The target was a phage tail assembly protein from Chloroflexales, possibly a single domain of it.

Target sequence: MLQTEFAFTLPGGLIDASGNLIREGVIRRAVAFDEIEPLQDPRVHANGAYLGLLVLSRVITRLGPISPVSPQVIGSLFATDYLFLQDLYVRINEAGTSRIETECPTCGSHFALDLADPA

Starting minibinder: DRLFSAEEADRFIRRALRTAIEMKRRGASEEEIKRVAEEYIKEAKRNMRFKSSDLLKLFKNILNNVGEYSLGQINFLFFLLRRLYRYSLAQ

A model of the two together, with the target as the first chain:
Amino acid sequence: MLQTEFAFTLPGGLIDASGNLIREGVIRRAVAFDEIEPLQDPRVHANGAYLGLLVLSRVITRLGPISPVSPQVIGSLFATDYLFLQDLYVRINEAGTSRIETECPTCGSHFALDLADPA
Amino acid sequence: DRLFSAEEADRFIRRALRTAIEMKRRGASEEEIKRVAEEYIKEAKRNMRFKSSDLLKLFKNILNNVGEYSLGQINFLFFLLRRLYRYSLAQ
Repeated sequence: MLQTEFAFTLPGGLIDASGNLIREGVIRRAVAFDEIEPLQDPRVHANGAYLGLLVLSRVITRLGPISPVSPQVIGSLFATDYLFLQDLYVRINEAGTSRIETECPTCGSHFALDLADPA
Repeated sequence: DRLFSAEEADRFIRRALRTAIEMKRRGASEEEIKRVAEEYIKEAKRNMRFKSSDLLKLFKNILNNVGEYSLGQINFLFFLLRRLYRYSLAQ
């Protein structure tokens, strides 16, 4: 039911070796390992900015014909496109939290649950 | 009250984010950025549980480099920091 993959169009795009402009891609929602494992990478220890490259390379599943997408590909993007993807990442991973009032509640099973915001 | 609860830590990190955004928007000097960063880092060391140095290093890096990051990068890195800290408390 929840959308976990999102198509996007880069504002600028990247140029492949043949001169083709690549603007279309797919990003998925992160799981905890996508954020935890990159933090342990020695490159992040040396420079915190690498955290973004590593996280995005895990969750951007395709850029045009490119799949998988390496950190090197992410690092080669125009700055505007890189920042666009960072903003998109925040939006798609933040938007899923409004359901924390929890359907998981086997808590009550039968009724109007004691949700924080029933309306 | 020795350490922040999970909620108190999240509010603290969000306060640091707002301060970083404010400093970036008004073009705070490198000296001011370093001074403010030092204050937040001291408070974090006193009140937060850091099971490894990785998260504290990330927090230090973001705060000390506010002038070099765009507003979007600051928001993105703090978003990751908040989630990573929460994960660390779960284990």

All structures and binding effects described here were predicted by a model, and experiments might show otherwise.

## Mutant 1

With p.Lys57Arg and p.Leu71Val, the mutant scored far below the starting design, which remained the current lead. No reliable complex was modelled. Neither original binder residue had touched the target consistently, so contacts did not explain the loss.

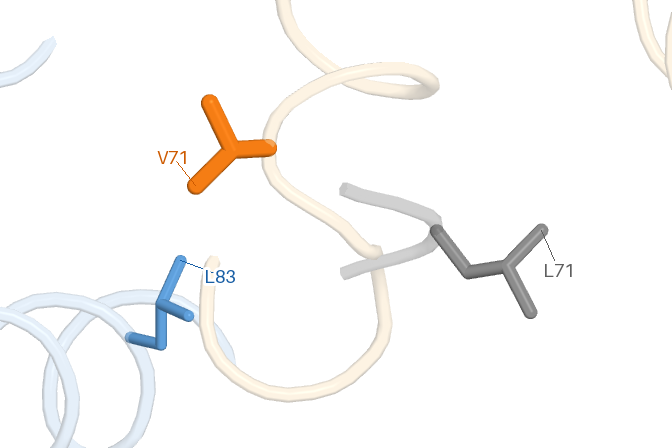
Binder p.Leu71Val near target Leu83, overlaid on the earlier complex, with the old side chain gray, the new one orange and target residues blue. Only one of the repeated predictions is pictured each time, with dashes for its possible hydrogen bonds; the text follows the consensus of the predictions, so the two can differ.

## Mutant 2

The combination of p.Lys34Arg, p.Leu55Ile and p.Gly67Asp was computed to be strongly unfavorable, and the binder's placement became uncertain. Of these positions, only binder Leu55 had a steady partner, target Leu39, but no single mutation could be blamed.

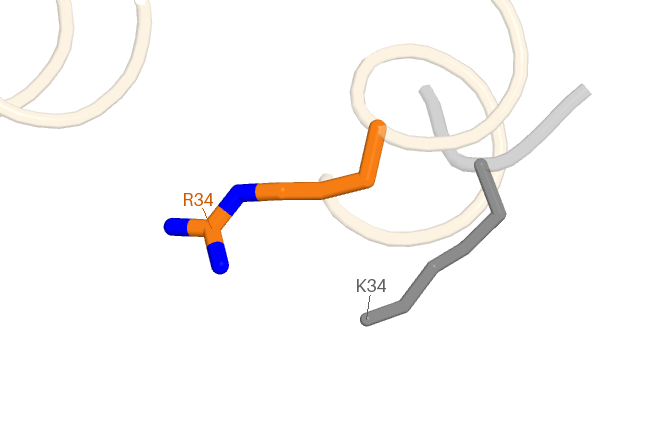
Binder p.Lys34Arg overlaid on the earlier complex, with no target residue close enough to draw.

## Mutant 3

After p.Ser70Asp and p.Phe79Tyr, predicted binding was greatly reduced, with no dependable arrangement of the chains. Binder Ser70 had grazed target Leu83, while Phe79 had rested against target Tyr89, Val90, Asn93 and Glu94. Either the added charge or the added hydroxyl may have suited these partly nonpolar surfaces poorly.

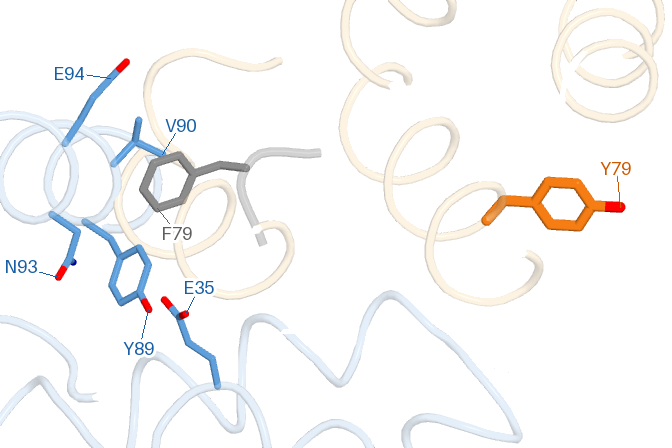
Binder p.Phe79Tyr overlaid on the earlier complex, near target Tyr89, Val90, Asn93 and Glu94.

## Mutant 4

Together, p.Asp54Pro, p.Asn61Phe and p.Arg83Thr scored far below the current lead. Binder Phe61 settled against target Gly48 and Ala49, but Pro54 gave up the hydrogen bond to target His45. Binder Thr83 could not keep the salt bridge to target Glu35, and binder Tyr87 also let go of that glutamate. These polar losses probably outweighed the new packing.

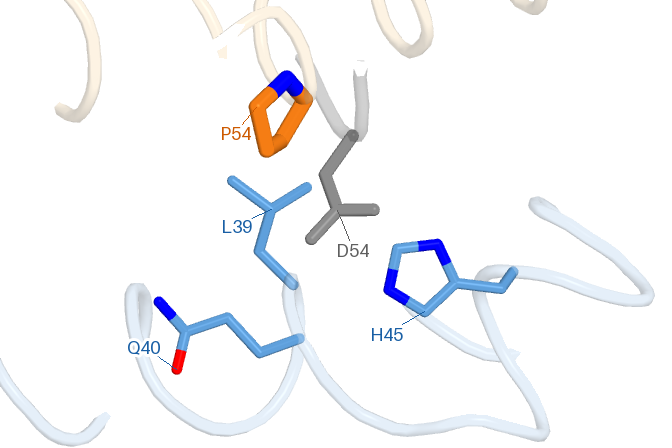
Binder p.Asp54Pro beside target Leu39, Gln40 and His45.

## Mutant 5

Introducing p.Asn75Asp and p.Phe76Glu sharply reduced predicted binding and left no credible complex. Binder Asn75 had only brushed target Val90, whereas the Phe76 ring, in helix 4, had covered target Gly52, Gln86, Tyr89 and Val90. Burying a carboxylate there was the likelier problem.

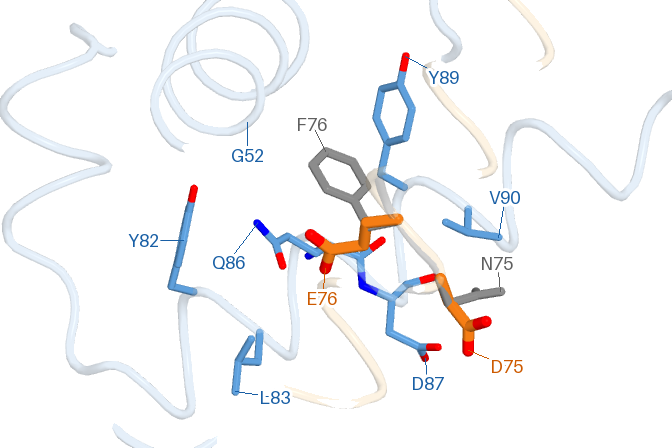
Binder p.Phe76Glu and p.Asn75Asp overlaid on the earlier complex, near target Gly52, Gln86, Tyr89 and Val90.

## Mutant 6

The mutations p.Phe79Glu, p.Arg83Tyr and p.Tyr87Asp were computed to be highly unfavorable, and the binder could not be placed reliably. They removed the ring beside target Tyr89 and Val90, along with the salt bridge and hydrogen bond to target Glu35. Binder Asp87 may also have repelled that glutamate.

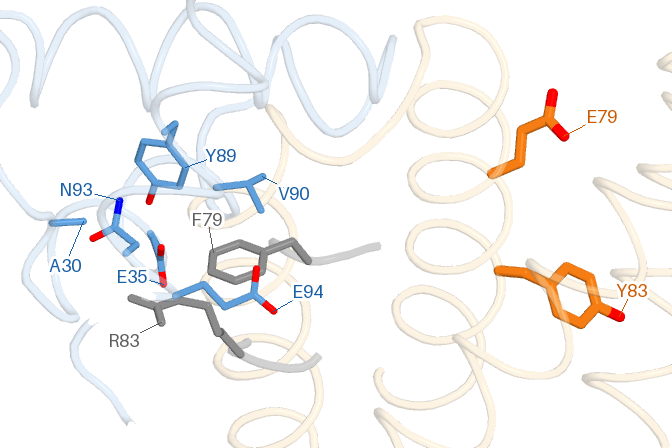
Binder p.Phe79Glu and p.Arg83Tyr overlaid on the earlier complex, near target Glu35, Tyr89 and Val90.

## Mutant 7

With p.Asn61Arg and p.Tyr87Arg, predicted binding was reduced. Binder Arg61 reached the backbone of target His45, and Arg87 formed a salt bridge with target Glu35 but lost tyrosine's packing against Glu35 and Ile36. Charge pairing may have been a poor substitute for the ring, although Arg61 could also have contributed.

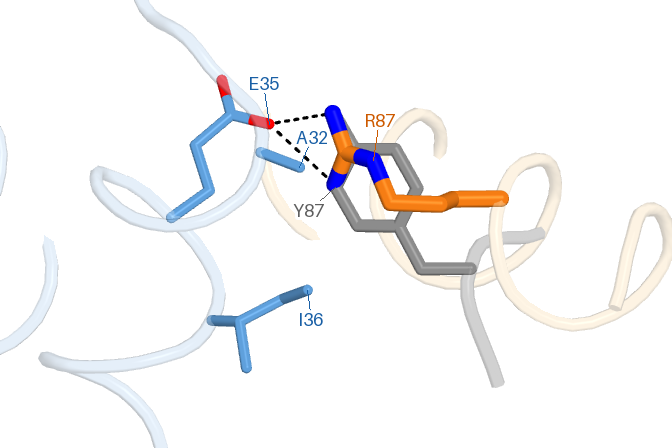
Binder p.Tyr87Arg beside target Ala32, Glu35 and Ile36.

## Mutant 8

The pair p.Glu68Lys and p.Gln73Val scored above the starting design and became the current lead. Binder position 68 had no steady partner before or after. At position 73, in helix 4, glutamine's packing on target Leu83 gave way to light valine contacts with target Ala49, Tyr82 and Gln86. Binder Tyr69 gained hydrogen bonds to target Asn47 and the Gly48 backbone, and binder Phe76 reached target Leu56. The smaller valine may have let its neighbors settle closer.

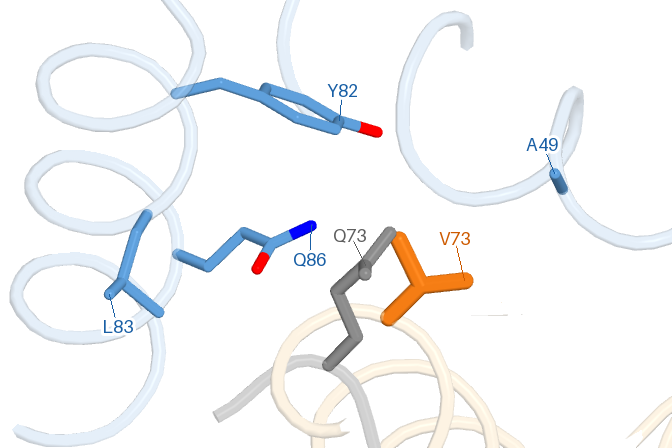
Binder p.Gln73Val among target Ala49, Tyr82, Leu83 and Gln86.

## Mutant 9

Predicted binding fell steeply with p.Leu77Arg, p.Phe79Tyr and p.Tyr87Ser. The binder shifted, and although its Tyr79 bonded to the backbone of target Asn93, Arg77 lost leucine's contact with target Leu51 and Ser87 merely skimmed target Ile36. Hydrogen bonds to target Asn47 and Gly48 also disappeared. Lost nonpolar packing plausibly unseated the binder.

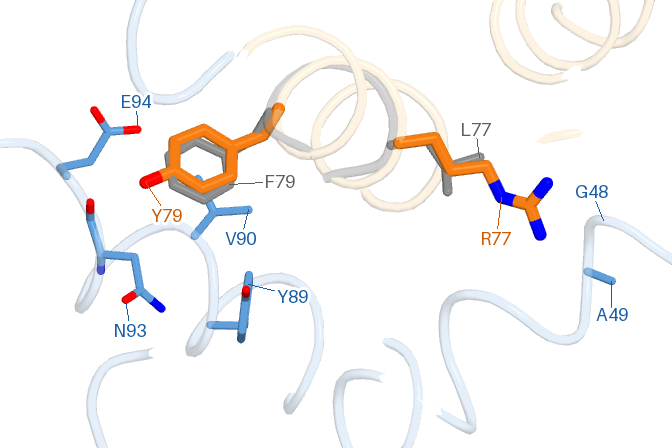
Binder p.Phe79Tyr and p.Leu77Arg near target Gly48, Ala49, Tyr89 and Asn93, with the old binder overlaid on the new complex.

## Mutant 10

Combining p.Asp54Ile, p.Phe79Glu and p.Leu80Phe scored far below the current lead, without a trustworthy complex. Binder Ile54 could not hydrogen-bond to target His45, and Glu79 again replaced a ring with a charge. Binder Leu80 had nestled among target Glu35, Leu51, Val55 and Tyr89, where phenylalanine may have been too bulky.

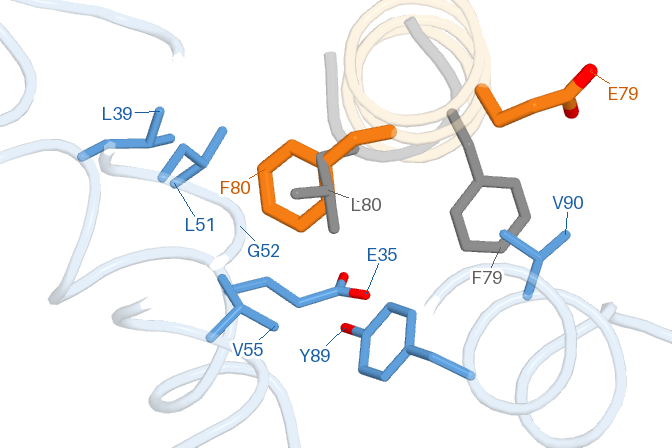
Binder p.Leu80Phe and p.Phe79Glu near target Leu51, Val55, Tyr89 and Val90.

## Mutant 11

The set p.Arg83Tyr, p.Leu84Gly and p.Tyr87Lys was computed to be very unfavorable, and no convincing complex emerged. All three original binder residues had contacted target Glu35, with Leu84 also reaching target Ile36 and Leu39. Besides the loss of the Arg83 salt bridge, glycine may have destabilized helix 4.

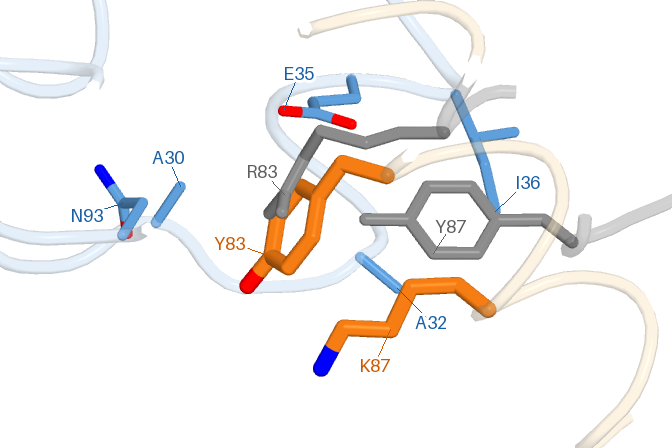
Binder p.Arg83Tyr and p.Tyr87Lys near target Ala32, Glu35 and Ile36.

## Mutant 12

With p.Lys42Glu, p.Ser53Glu and p.Val73Gln, the mutant scored below the current lead. Neither new glutamate engaged the target. Binder Gln73 returned to target Leu83, while binder Tyr69 lost its bond to target Asn47 and binder Phe76 withdrew from target Leu56. This reversal supported a role for valine in mutant 8, without isolating it.

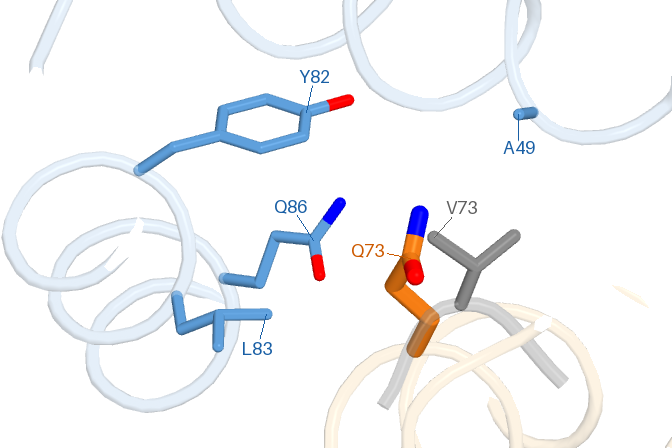
Binder p.Val73Gln among target Ala49, Tyr82, Leu83 and Gln86.

## Mutant 13

Predicted binding was improved by p.Arg14Leu, p.Lys57Arg and p.Leu84Ala, and this mutant became the current lead. Binder position 14 remained outside the interface. In helix 3, Arg57 lay against target His45 and hydrogen-bonded to it, which lysine had not done. Binder Ala84 only grazed target Glu35 and Leu39, so leucine's bulk appeared dispensable, perhaps because alanine still favors a helix. Arg57 was a plausible source of the gain, although it had also been present in mutant 1, with different companions.

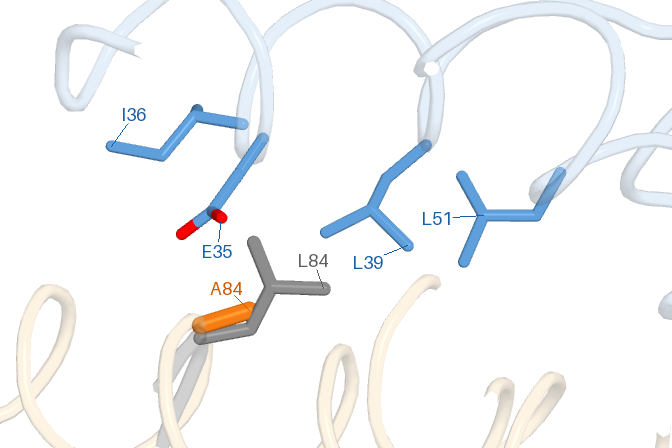
Binder p.Leu84Ala near target Glu35, Ile36, Leu39 and Leu51.

## Mutant 14

After p.Leu17Met and p.Asn61Asp, predicted binding was essentially unchanged, and the current lead was kept. Binder position 17 had no steady target contact. Binder Asp61, similar in shape to asparagine, preserved the hydrogen bond to the backbone of target Gly48.

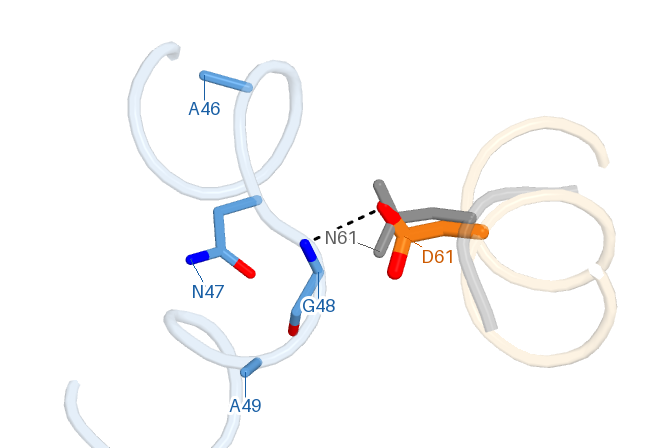
Binder p.Asn61Asp beside target Ala46, Asn47, Gly48 and Ala49.

## Mutant 15

Pairing p.Leu55Ile with p.Asn61Asp scored about level with the current lead and was not retained. Binder Ile55 touched target Leu39 more lightly than leucine had, and the bond to target Gly48 persisted. This tolerance suggested that isoleucine alone did not account for mutant 2.

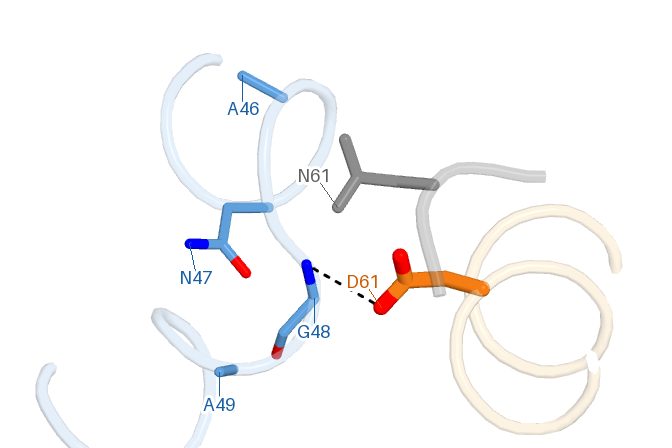
Binder p.Asn61Asp near target Asn47, Gly48 and Ala49.

## Mutant 16

The mutations p.Tyr69Trp, p.Val73Asn and p.Leu77Arg greatly reduced predicted binding. In the binder's loop, Trp69 lost tyrosine's hydrogen bonds to target Asn47 and the backbone of Gly48 and Ala49, probably for want of the hydroxyl. Binder Arg77 kept target Ala49 but lost Gly48 and Leu51. A new bond from binder Asn73 to target Gln86 evidently did not compensate.

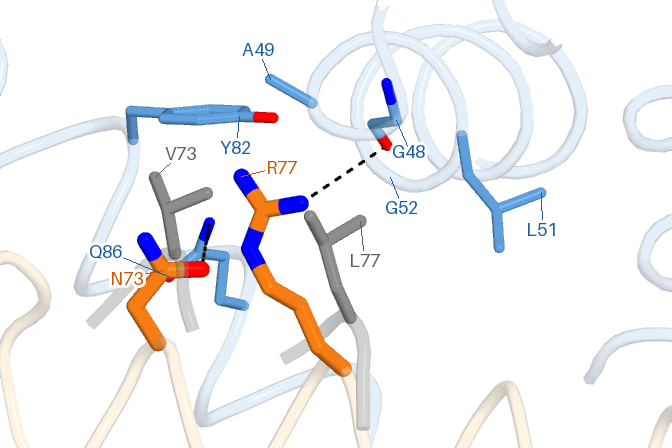
Binder p.Leu77Arg and p.Val73Asn near target Gly48, Ala49, Leu51 and Gln86.

## Mutant 17

Together, p.Asn61Arg and p.Gly72Ser were computed to be unfavorable. Binder Ser72, like glycine, only skimmed target Leu83 and Gln86. Binder Arg61 bonded to the backbone of target His45 instead of Gly48, and binder Phe79 lost target Glu94. With mutant 7, this suggested that a long side chain suited position 61 poorly.

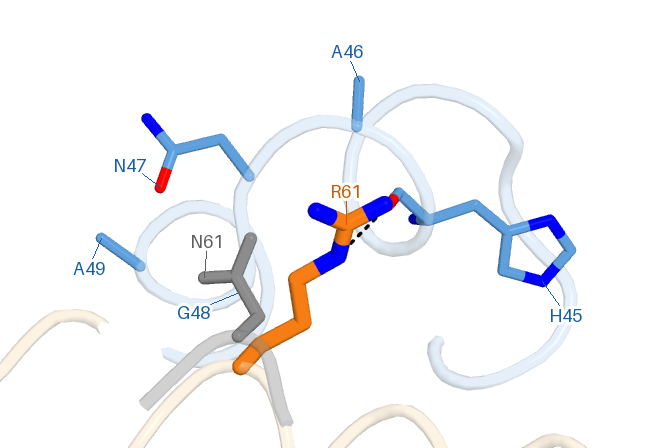
Binder p.Asn61Arg beside target His45, Asn47 and Gly48.

## Mutant 18

With p.Asn61Asp and p.Asn75Lys, predicted binding was about the same, and the current lead stood. Binder position 75 had no steady partner either way. Binder Asp61 held the backbone of target Gly48, while binder Tyr69 lost its own bond there at little apparent cost.

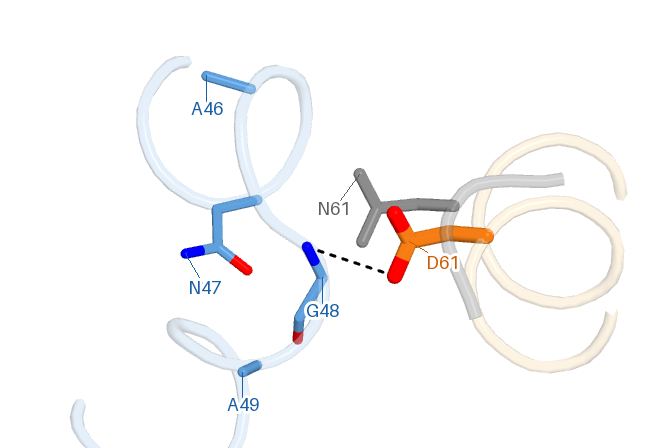
Binder p.Asn61Asp next to target Ala46, Asn47 and Gly48.

## The resulting design

Mutant 13 was the best overall, carrying p.Arg14Leu, p.Lys57Arg, p.Glu68Lys, p.Gln73Val and p.Leu84Ala. It scored far above the starting design, with a confidently predicted interface.

Final sequence: DRLFSAEEADRFILRALRTAIEMKRRGASEEEIKRVAEEYIKEAKRNMRFKSSDLLRLFKNILNNVGKYSLGVINFLFFLLRRAYRYSLAQ

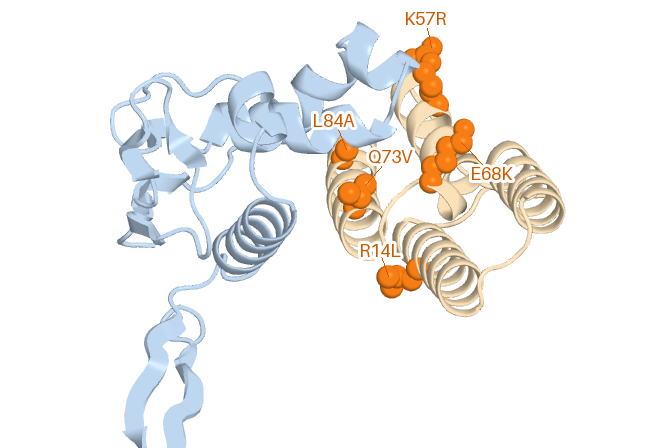
The final complex, with the target pale blue, the binder pale orange and side chains differing from the start as orange spheres.

The predictions favored a nonpolar core on binder helix 4, with Phe76, Leu77, Phe79 and Leu80 covering target Leu51, Val55, Leu56, Tyr89 and Val90. In helix 3, binder Leu55 and Leu58 added packing against target Leu39 and Leu51. Small nonpolar side chains suited binder positions 73 and 84.

Around this core, the predictions favored specific polar partners: binder Arg83 and Tyr87 for target Glu35, binder Asp54 and Arg57 for target His45, and binder Tyr69 with a short asparagine or aspartate at position 61 for the target's Asn47–Ala49 stretch. They disfavored charges in the core, arginine at binder position 61 and replacement of binder Tyr69, Arg83 or Tyr87, although each of these was tested only alongside other mutations.